The binder covers a mostly helical surface of a DUF2383 domain-containing protein from Alphaproteobacteria, where nonpolar side chains lie among acidic and a few basic ones. It is a 94-residue minibinder that meets this surface mainly with its second and third helices. All structures and binding outcomes here come from computation, not measurement.

Target sequence: MIDDATARNVRDAFDVIEEAYEFMLAYAAQGRRREGADGAGPSQIRRFLQRFRSATESLTSLLEGIPDDDAGGAFRERWLTDIQAVQSVIDMLLAQPSITSEMIDNTNGLIVMRSLLTELFFADQVMLPKR

Starting binder: PVLTVEEYEEAIEELREAFQGIKDVFQDLVSKGIHDEEILMEQKKKMVELLNVINVFLKELEDDTSEDAQDLKLKMKMLKHSIRDVFSQISNYR

Each round makes substitutions in the baseline, the best binder so far.

## Round 1: Asn55Met

Asn55, on helix 2, hydrogen-bonds to target Glu22. Methionine is predicted to be neutral, and the baseline stands. The new side chain only grazes that glutamate, suggesting the hydrogen bond contributes little.

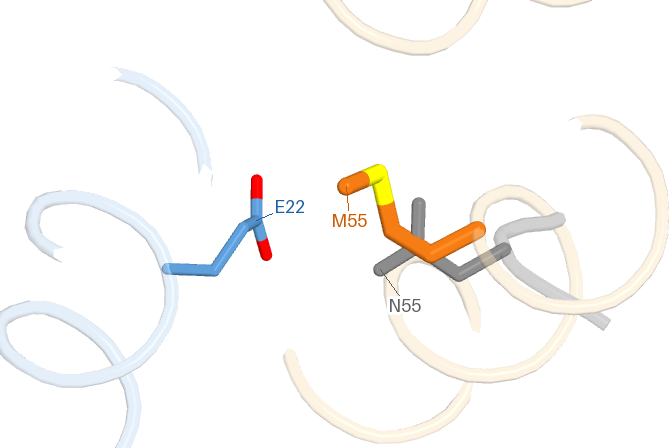
Asn55Met beside target Glu22, with the old side chain gray, the new one orange and the target blue. Throughout, dashed lines are the polar contacts of just the one model drawn; the text counts only contacts that most of the models share.

## Round 2: Lys80Glu

Lys80, on helix 3, forms a salt bridge with target Glu22. Reversing its charge scores level with the baseline and is not kept. Glu80 sits near the like charges of target Glu18 and Glu22, but new salt bridges from binder Lys77 and Arg94 may compensate.

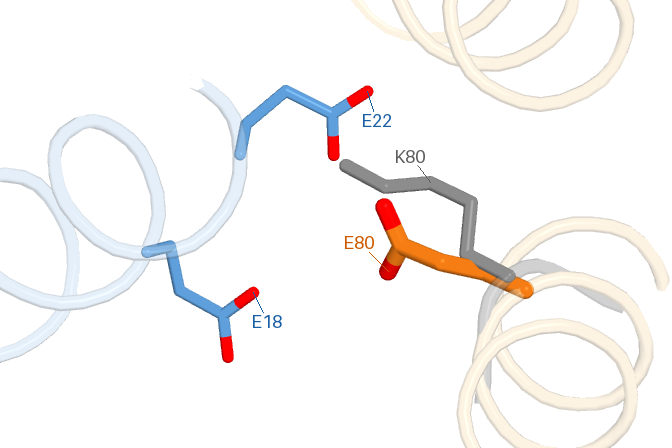
Lys80Glu with target Glu18 and Glu22.

## Round 3: Lys44Asn

Lys44, on helix 2, pairs with target Asp105. Asparagine here is predicted to bind worse. Short and uncharged, it merely brushes target Ala29, so the lost salt bridge is the likely cost.

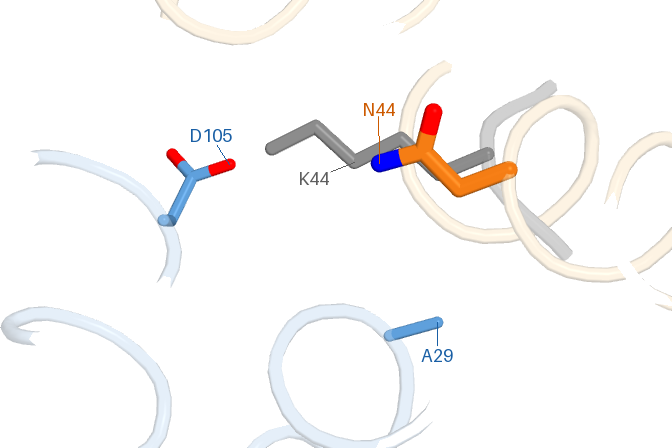
Lys44Asn with target Ala29 and Asp105.

## Round 4: Lys44Leu + Ser91Arg + Arg94Leu

All three original residues engage target Asp105: Lys44 and loop residue Arg94 by salt bridges, Ser91 of helix 3 by a hydrogen bond. Arg94 also bonds to target Asn106. The variant scores far below the baseline. The model cannot place it reliably, plausibly because this whole polar network is disturbed at once.

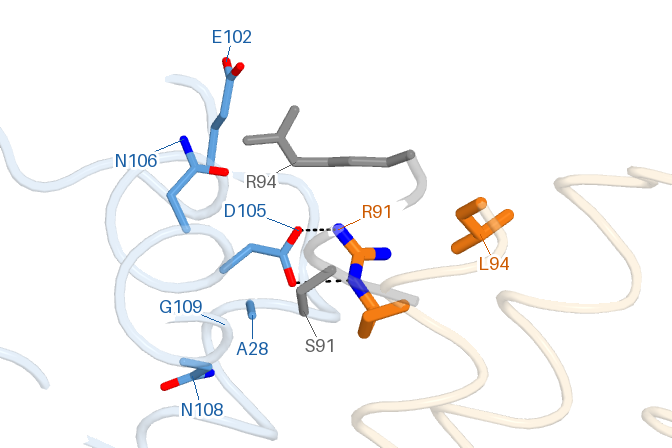
Ser91Arg and Arg94Leu near target Asp105 and Asn106.

## Round 5: Met78Tyr + Lys80Arg + Asp85Thr

On helix 3, Met78 grazes target Phe121, Lys80 pairs with target Glu22, and Asp85 just reaches target Arg114. The calculation disfavors the combination. Tyr78 rests against target Phe121 as binder Leu74 loses that contact, Arg80 pairs with target Glu18, and Thr85 has no lasting partner. These exchanges do not clearly explain the drop.

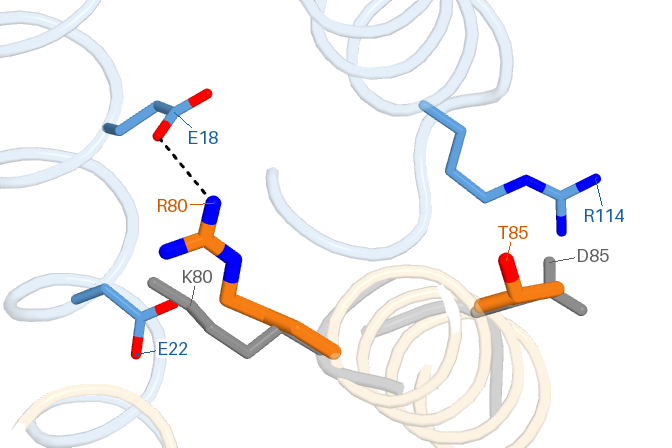
Lys80Arg and Asp85Thr with target Glu18, Glu22 and Arg114.

## Round 6: Arg84Ile

Arg84, on helix 3, forms salt bridges with target Glu18 and Glu22 and leans on target Tyr21. Isoleucine is predicted to bind about as well and is not adopted. It lies against target Tyr21 and Arg114, so nonpolar packing may make up for the charge pairs.

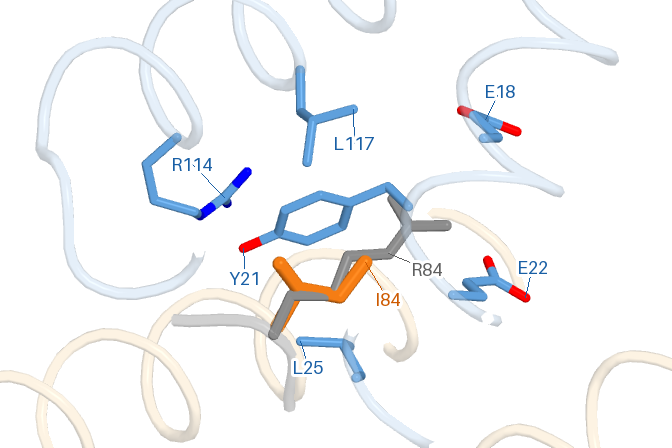
Arg84Ile among target Glu18, Tyr21, Glu22 and Arg114.

## Round 7: Arg94Asn

The binder's last residue, Arg94, contacts target Asp105 and Asn106. The substitution is predicted to be neutral, leaving the baseline unchanged. Asn94 makes no stable contact, which suggests the terminal salt bridge is dispensable.

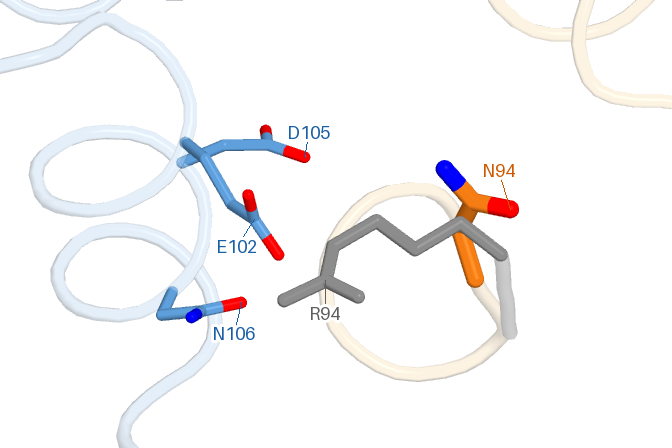
Arg94Asn with target Glu102, Asp105 and Asn106.

## Round 8: Lys77Arg + Phe87Tyr

On helix 3, Lys77 skims target Phe121 and Asp124, while Phe87 covers target Leu25 and Ala28. The pair scores above the baseline and is carried forward. Tyr87 still covers target Leu25 and adds a hydrogen bond to its backbone. Arg77 lies against target Arg131 despite their like charges. The new bond is a plausible gain, but neither substitution is tested alone.

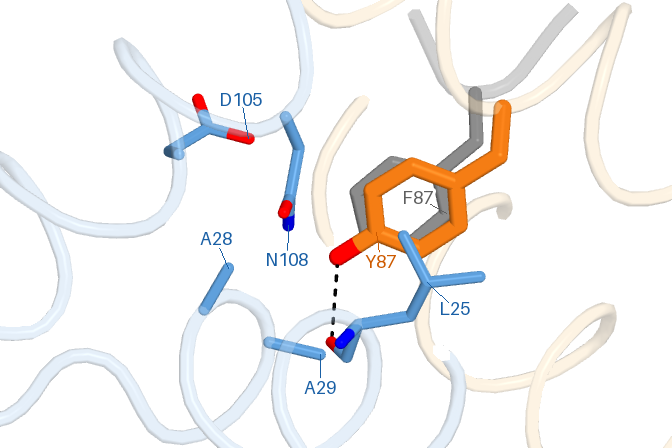
Phe87Tyr near target Leu25, Ala28 and Ala29.

## Round 9: Phe57Leu + His81Gln + Arg94Lys

Phe57 on helix 2 has no regular target partner, His81 on helix 3 touches target Thr118 and Phe121, and Arg94 now bonds only to target Asn106. This variant is predicted to bind better and becomes the baseline. Leu57 stays off the interface, Gln81 keeps target Phe121, and Lys94 adds a salt bridge to target Asp105. Binder Lys80 also gains one to target Glu18. Better charge pairing may help, though the credit cannot be divided.

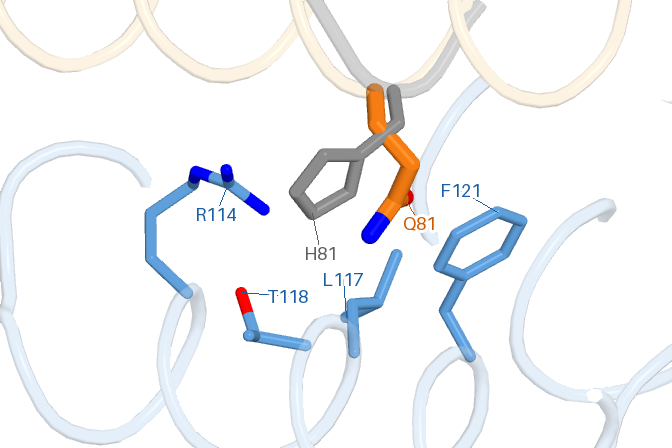
His81Gln with target Arg114, Leu117, Thr118 and Phe121.

## Round 10: Lys44Tyr + Asp85Gln

In this baseline, Lys44 pairs with target Asp105 and Asp85 with target Arg114. By the model, the variant is far less likely to bind. Tyr44 meets target Ala29 and hydrogen-bonds to target Asp105, while Gln85 scarcely reaches the arginine. Neutral contacts apparently cannot replace the two salt bridges.

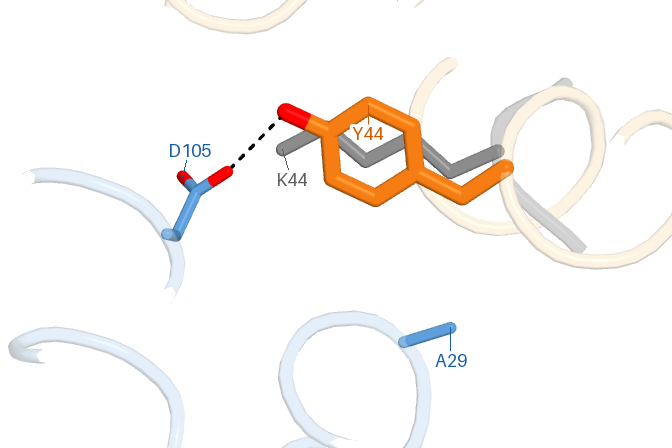
Lys44Tyr with target Ala29 and Asp105.

## Round 11: Asn55Tyr + Arg77His

Asn55 bonds to target Glu22, and Arg77 sits near target Arg131. Together the substitutions are predicted to be deleterious. Tyr55 gives up the hydrogen bond, and His77 settles on target Phe121. Since round 1 tolerates losing that bond, the cost may lie in other losses, including the salt bridge from binder Lys80 to target Glu22.

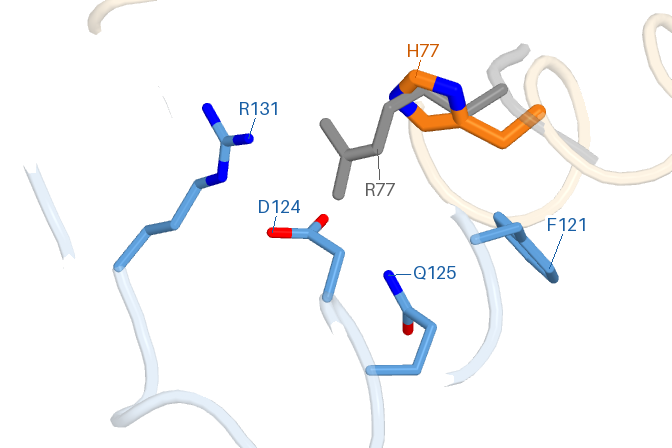
Arg77His with target Phe121, Asp124, Gln125 and Arg131.

## Round 12: Asp71Glu

Asp71, on helix 3, has no persistent contact with the target. Glutamate scores about the same and is not retained. It finds no partner either, as expected of a conservative change outside the interface.

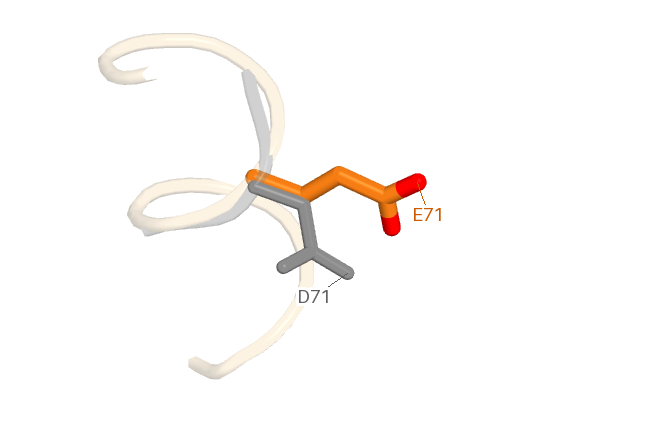
Asp71Glu, with no target residue close enough to draw.

## Round 13: Leu74Tyr + Arg84Val + Ser91Ala

Leu74 on helix 3 grazes target Phe121 and Gln125, Arg84 pairs with target Glu18 and Glu22, and Ser91 bonds to target Asp105. The calculation strongly disfavors this set. Tyr74 meets target Gln125, Val84 meets target Tyr21 and Arg114, and Ala91 loses the hydrogen bond. Binder Ser88 also lets go of the target Asn108 backbone. Isoleucine at 84 is tolerated in round 6, so the accumulated polar losses may be responsible.

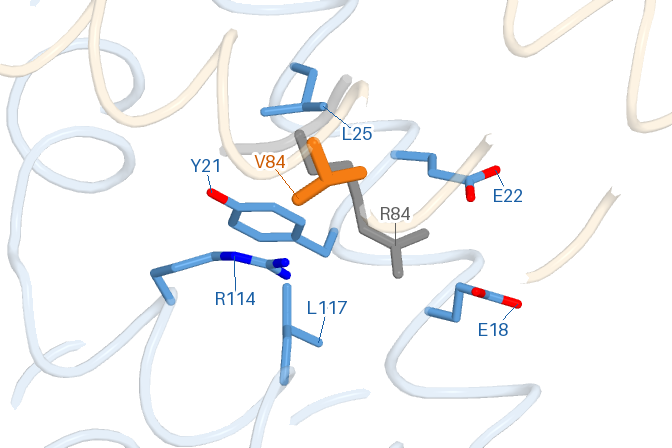
Arg84Val among target Glu18, Tyr21, Glu22 and Arg114.

## Round 14: Arg77Trp + Ser91Lys

Arg77 neighbors target Arg131, and Ser91 bonds to target Asp105. The variant is predicted to bind far worse, and no reliable complex emerges. As in round 4, a long side chain replaces Ser91, hinting at limited room there, although the tryptophan could also contribute.

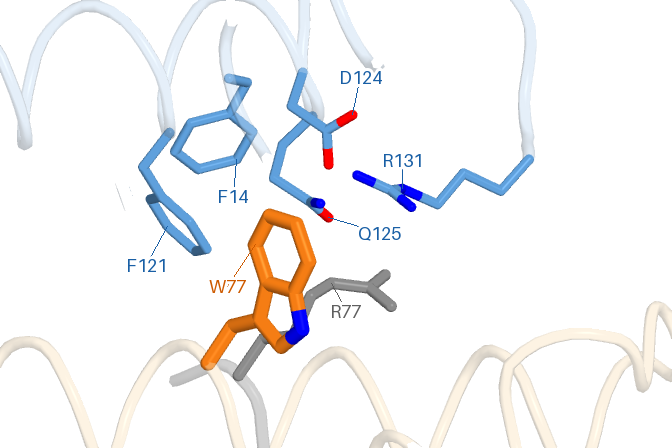
Arg77Trp near target Phe121, Asp124 and Arg131.

## Round 15: Asn55Ser + Lys80Leu + Ser88Val

Asn55 bonds to target Glu22, Lys80 pairs with target Glu18 and Glu22, and Ser88 on helix 3 bonds to the target Asn108 backbone. The result scores far below the baseline. Ser55 preserves its bond, but Leu80 loses both salt bridges, and Val88 touches target Gly109 and Arg114 with no hydroxyl to offer. Given the tolerance of position 80 in round 2, losing Ser88 may matter more.

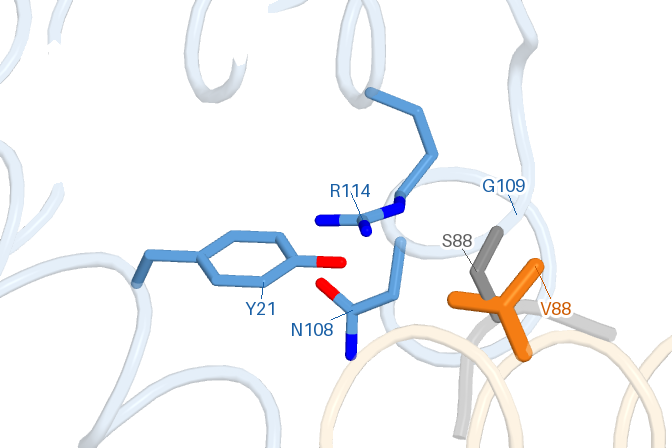
Ser88Val with target Tyr21, Asn108, Gly109 and Arg114.

## Round 16: Arg84Tyr

Besides pairing with target Glu18 and Glu22, Arg84 touches target Tyr21, Leu25 and Leu117, close to the positive target Arg114. Tyrosine is predicted to be beneficial and joins the baseline. Its ring nestles among target Tyr21, Glu22, Leu25 and Arg114, and it hydrogen-bonds to that glutamate, which binder Leu51 now touches too. It probably relieves repulsion while keeping a polar contact that isoleucine cannot make.

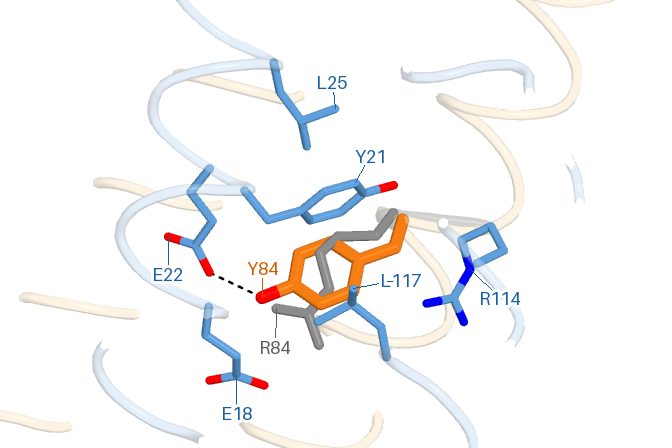
Arg84Tyr among target Tyr21, Glu22, Leu25 and Arg114.

## Round 17: Met41Gly + Val48Met + Arg77Glu

On helix 2, Met41 covers target Ala29, and Val48 covers target Leu25 and Ala26. Arg77 now pairs with target Asp124. The model rates the variant less likely to bind. Met48 keeps the same partners, but Gly41 loses contact and Glu77 trades its salt bridge for a position near target Glu18. Lost packing and repulsion may both count.

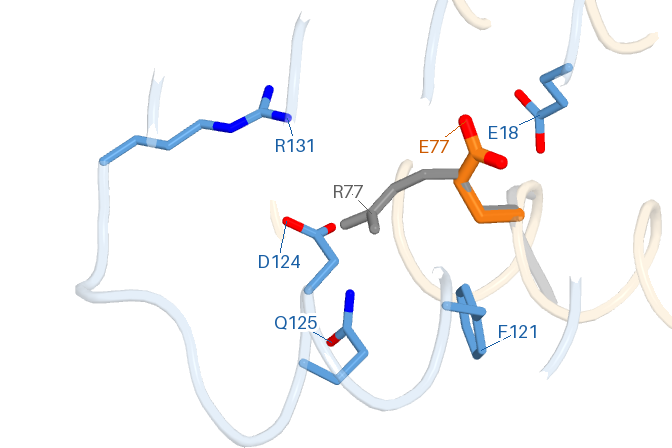
Arg77Glu near target Glu18, Asp124 and Arg131.

## Round 18: Lys44Ile + Tyr84Arg + Tyr87Asp

Lys44 pairs with target Asp105, while Tyr84 and Tyr87 bond to target Glu22 and the target Leu25 backbone, respectively. The set is predicted to be strongly deleterious. Ile44 loses the salt bridge, Arg84 returns to target Glu18 and Glu22, and Asp87 puts a charge against the leucine without the backbone bond. Rounds 3 and 16 suggest that the first two changes share the cost.

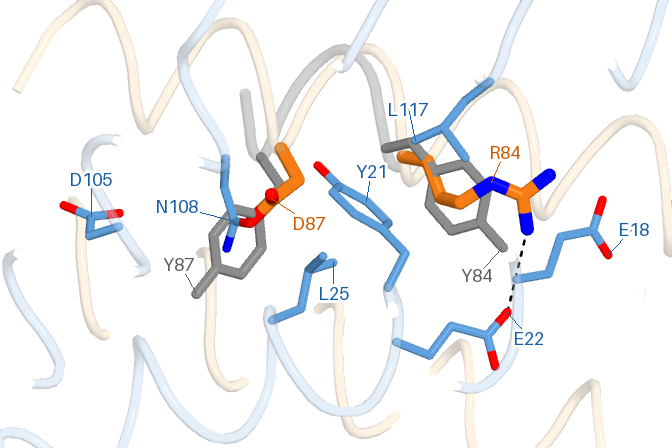
Tyr84Arg and Tyr87Asp near target Glu18, Tyr21, Glu22 and Leu25.

## The resulting design

The best design comes from round 16 and is predicted to bind far better than the start. It carries Phe57Leu + Lys77Arg + His81Gln + Arg84Tyr + Phe87Tyr + Arg94Lys.

Final binder: PVLTVEEYEEAIEELREAFQGIKDVFQDLVSKGIHDEEILMEQKKKMVELLNVINVLLKELEDDTSEDAQDLKLKMRMLKQSIYDVYSQISNYK

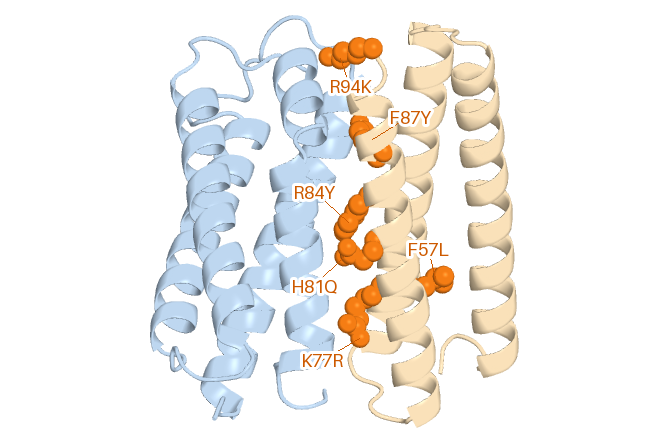
The final complex, target pale blue and binder pale orange, with substituted side chains as orange spheres.

## What this target wants

The predictions favor tyrosines that both pack and hydrogen-bond around target Tyr21, Glu22 and Leu25. The evidence is direct for binder position 84, while Tyr87 gains only in company with Arg77. They also favor lysine at 44 facing target Asp105 and, judging from combined substitutions, small hydroxyl side chains at 88 and 91. In the modelled complex, binder Asp85 and Arg77 add salt bridges to target Arg114 and Asp124, and binder Met41, Val48 and Met78 supply nonpolar cover.

Binder positions 55, 71, 80 and 94 each tolerate the single substitution tried. The calculations argue against removing the charge at 44 and, less directly, against long or nonpolar side chains at 91, valine at 88, neutral residues at 85, and acidic ones at 77 or 87.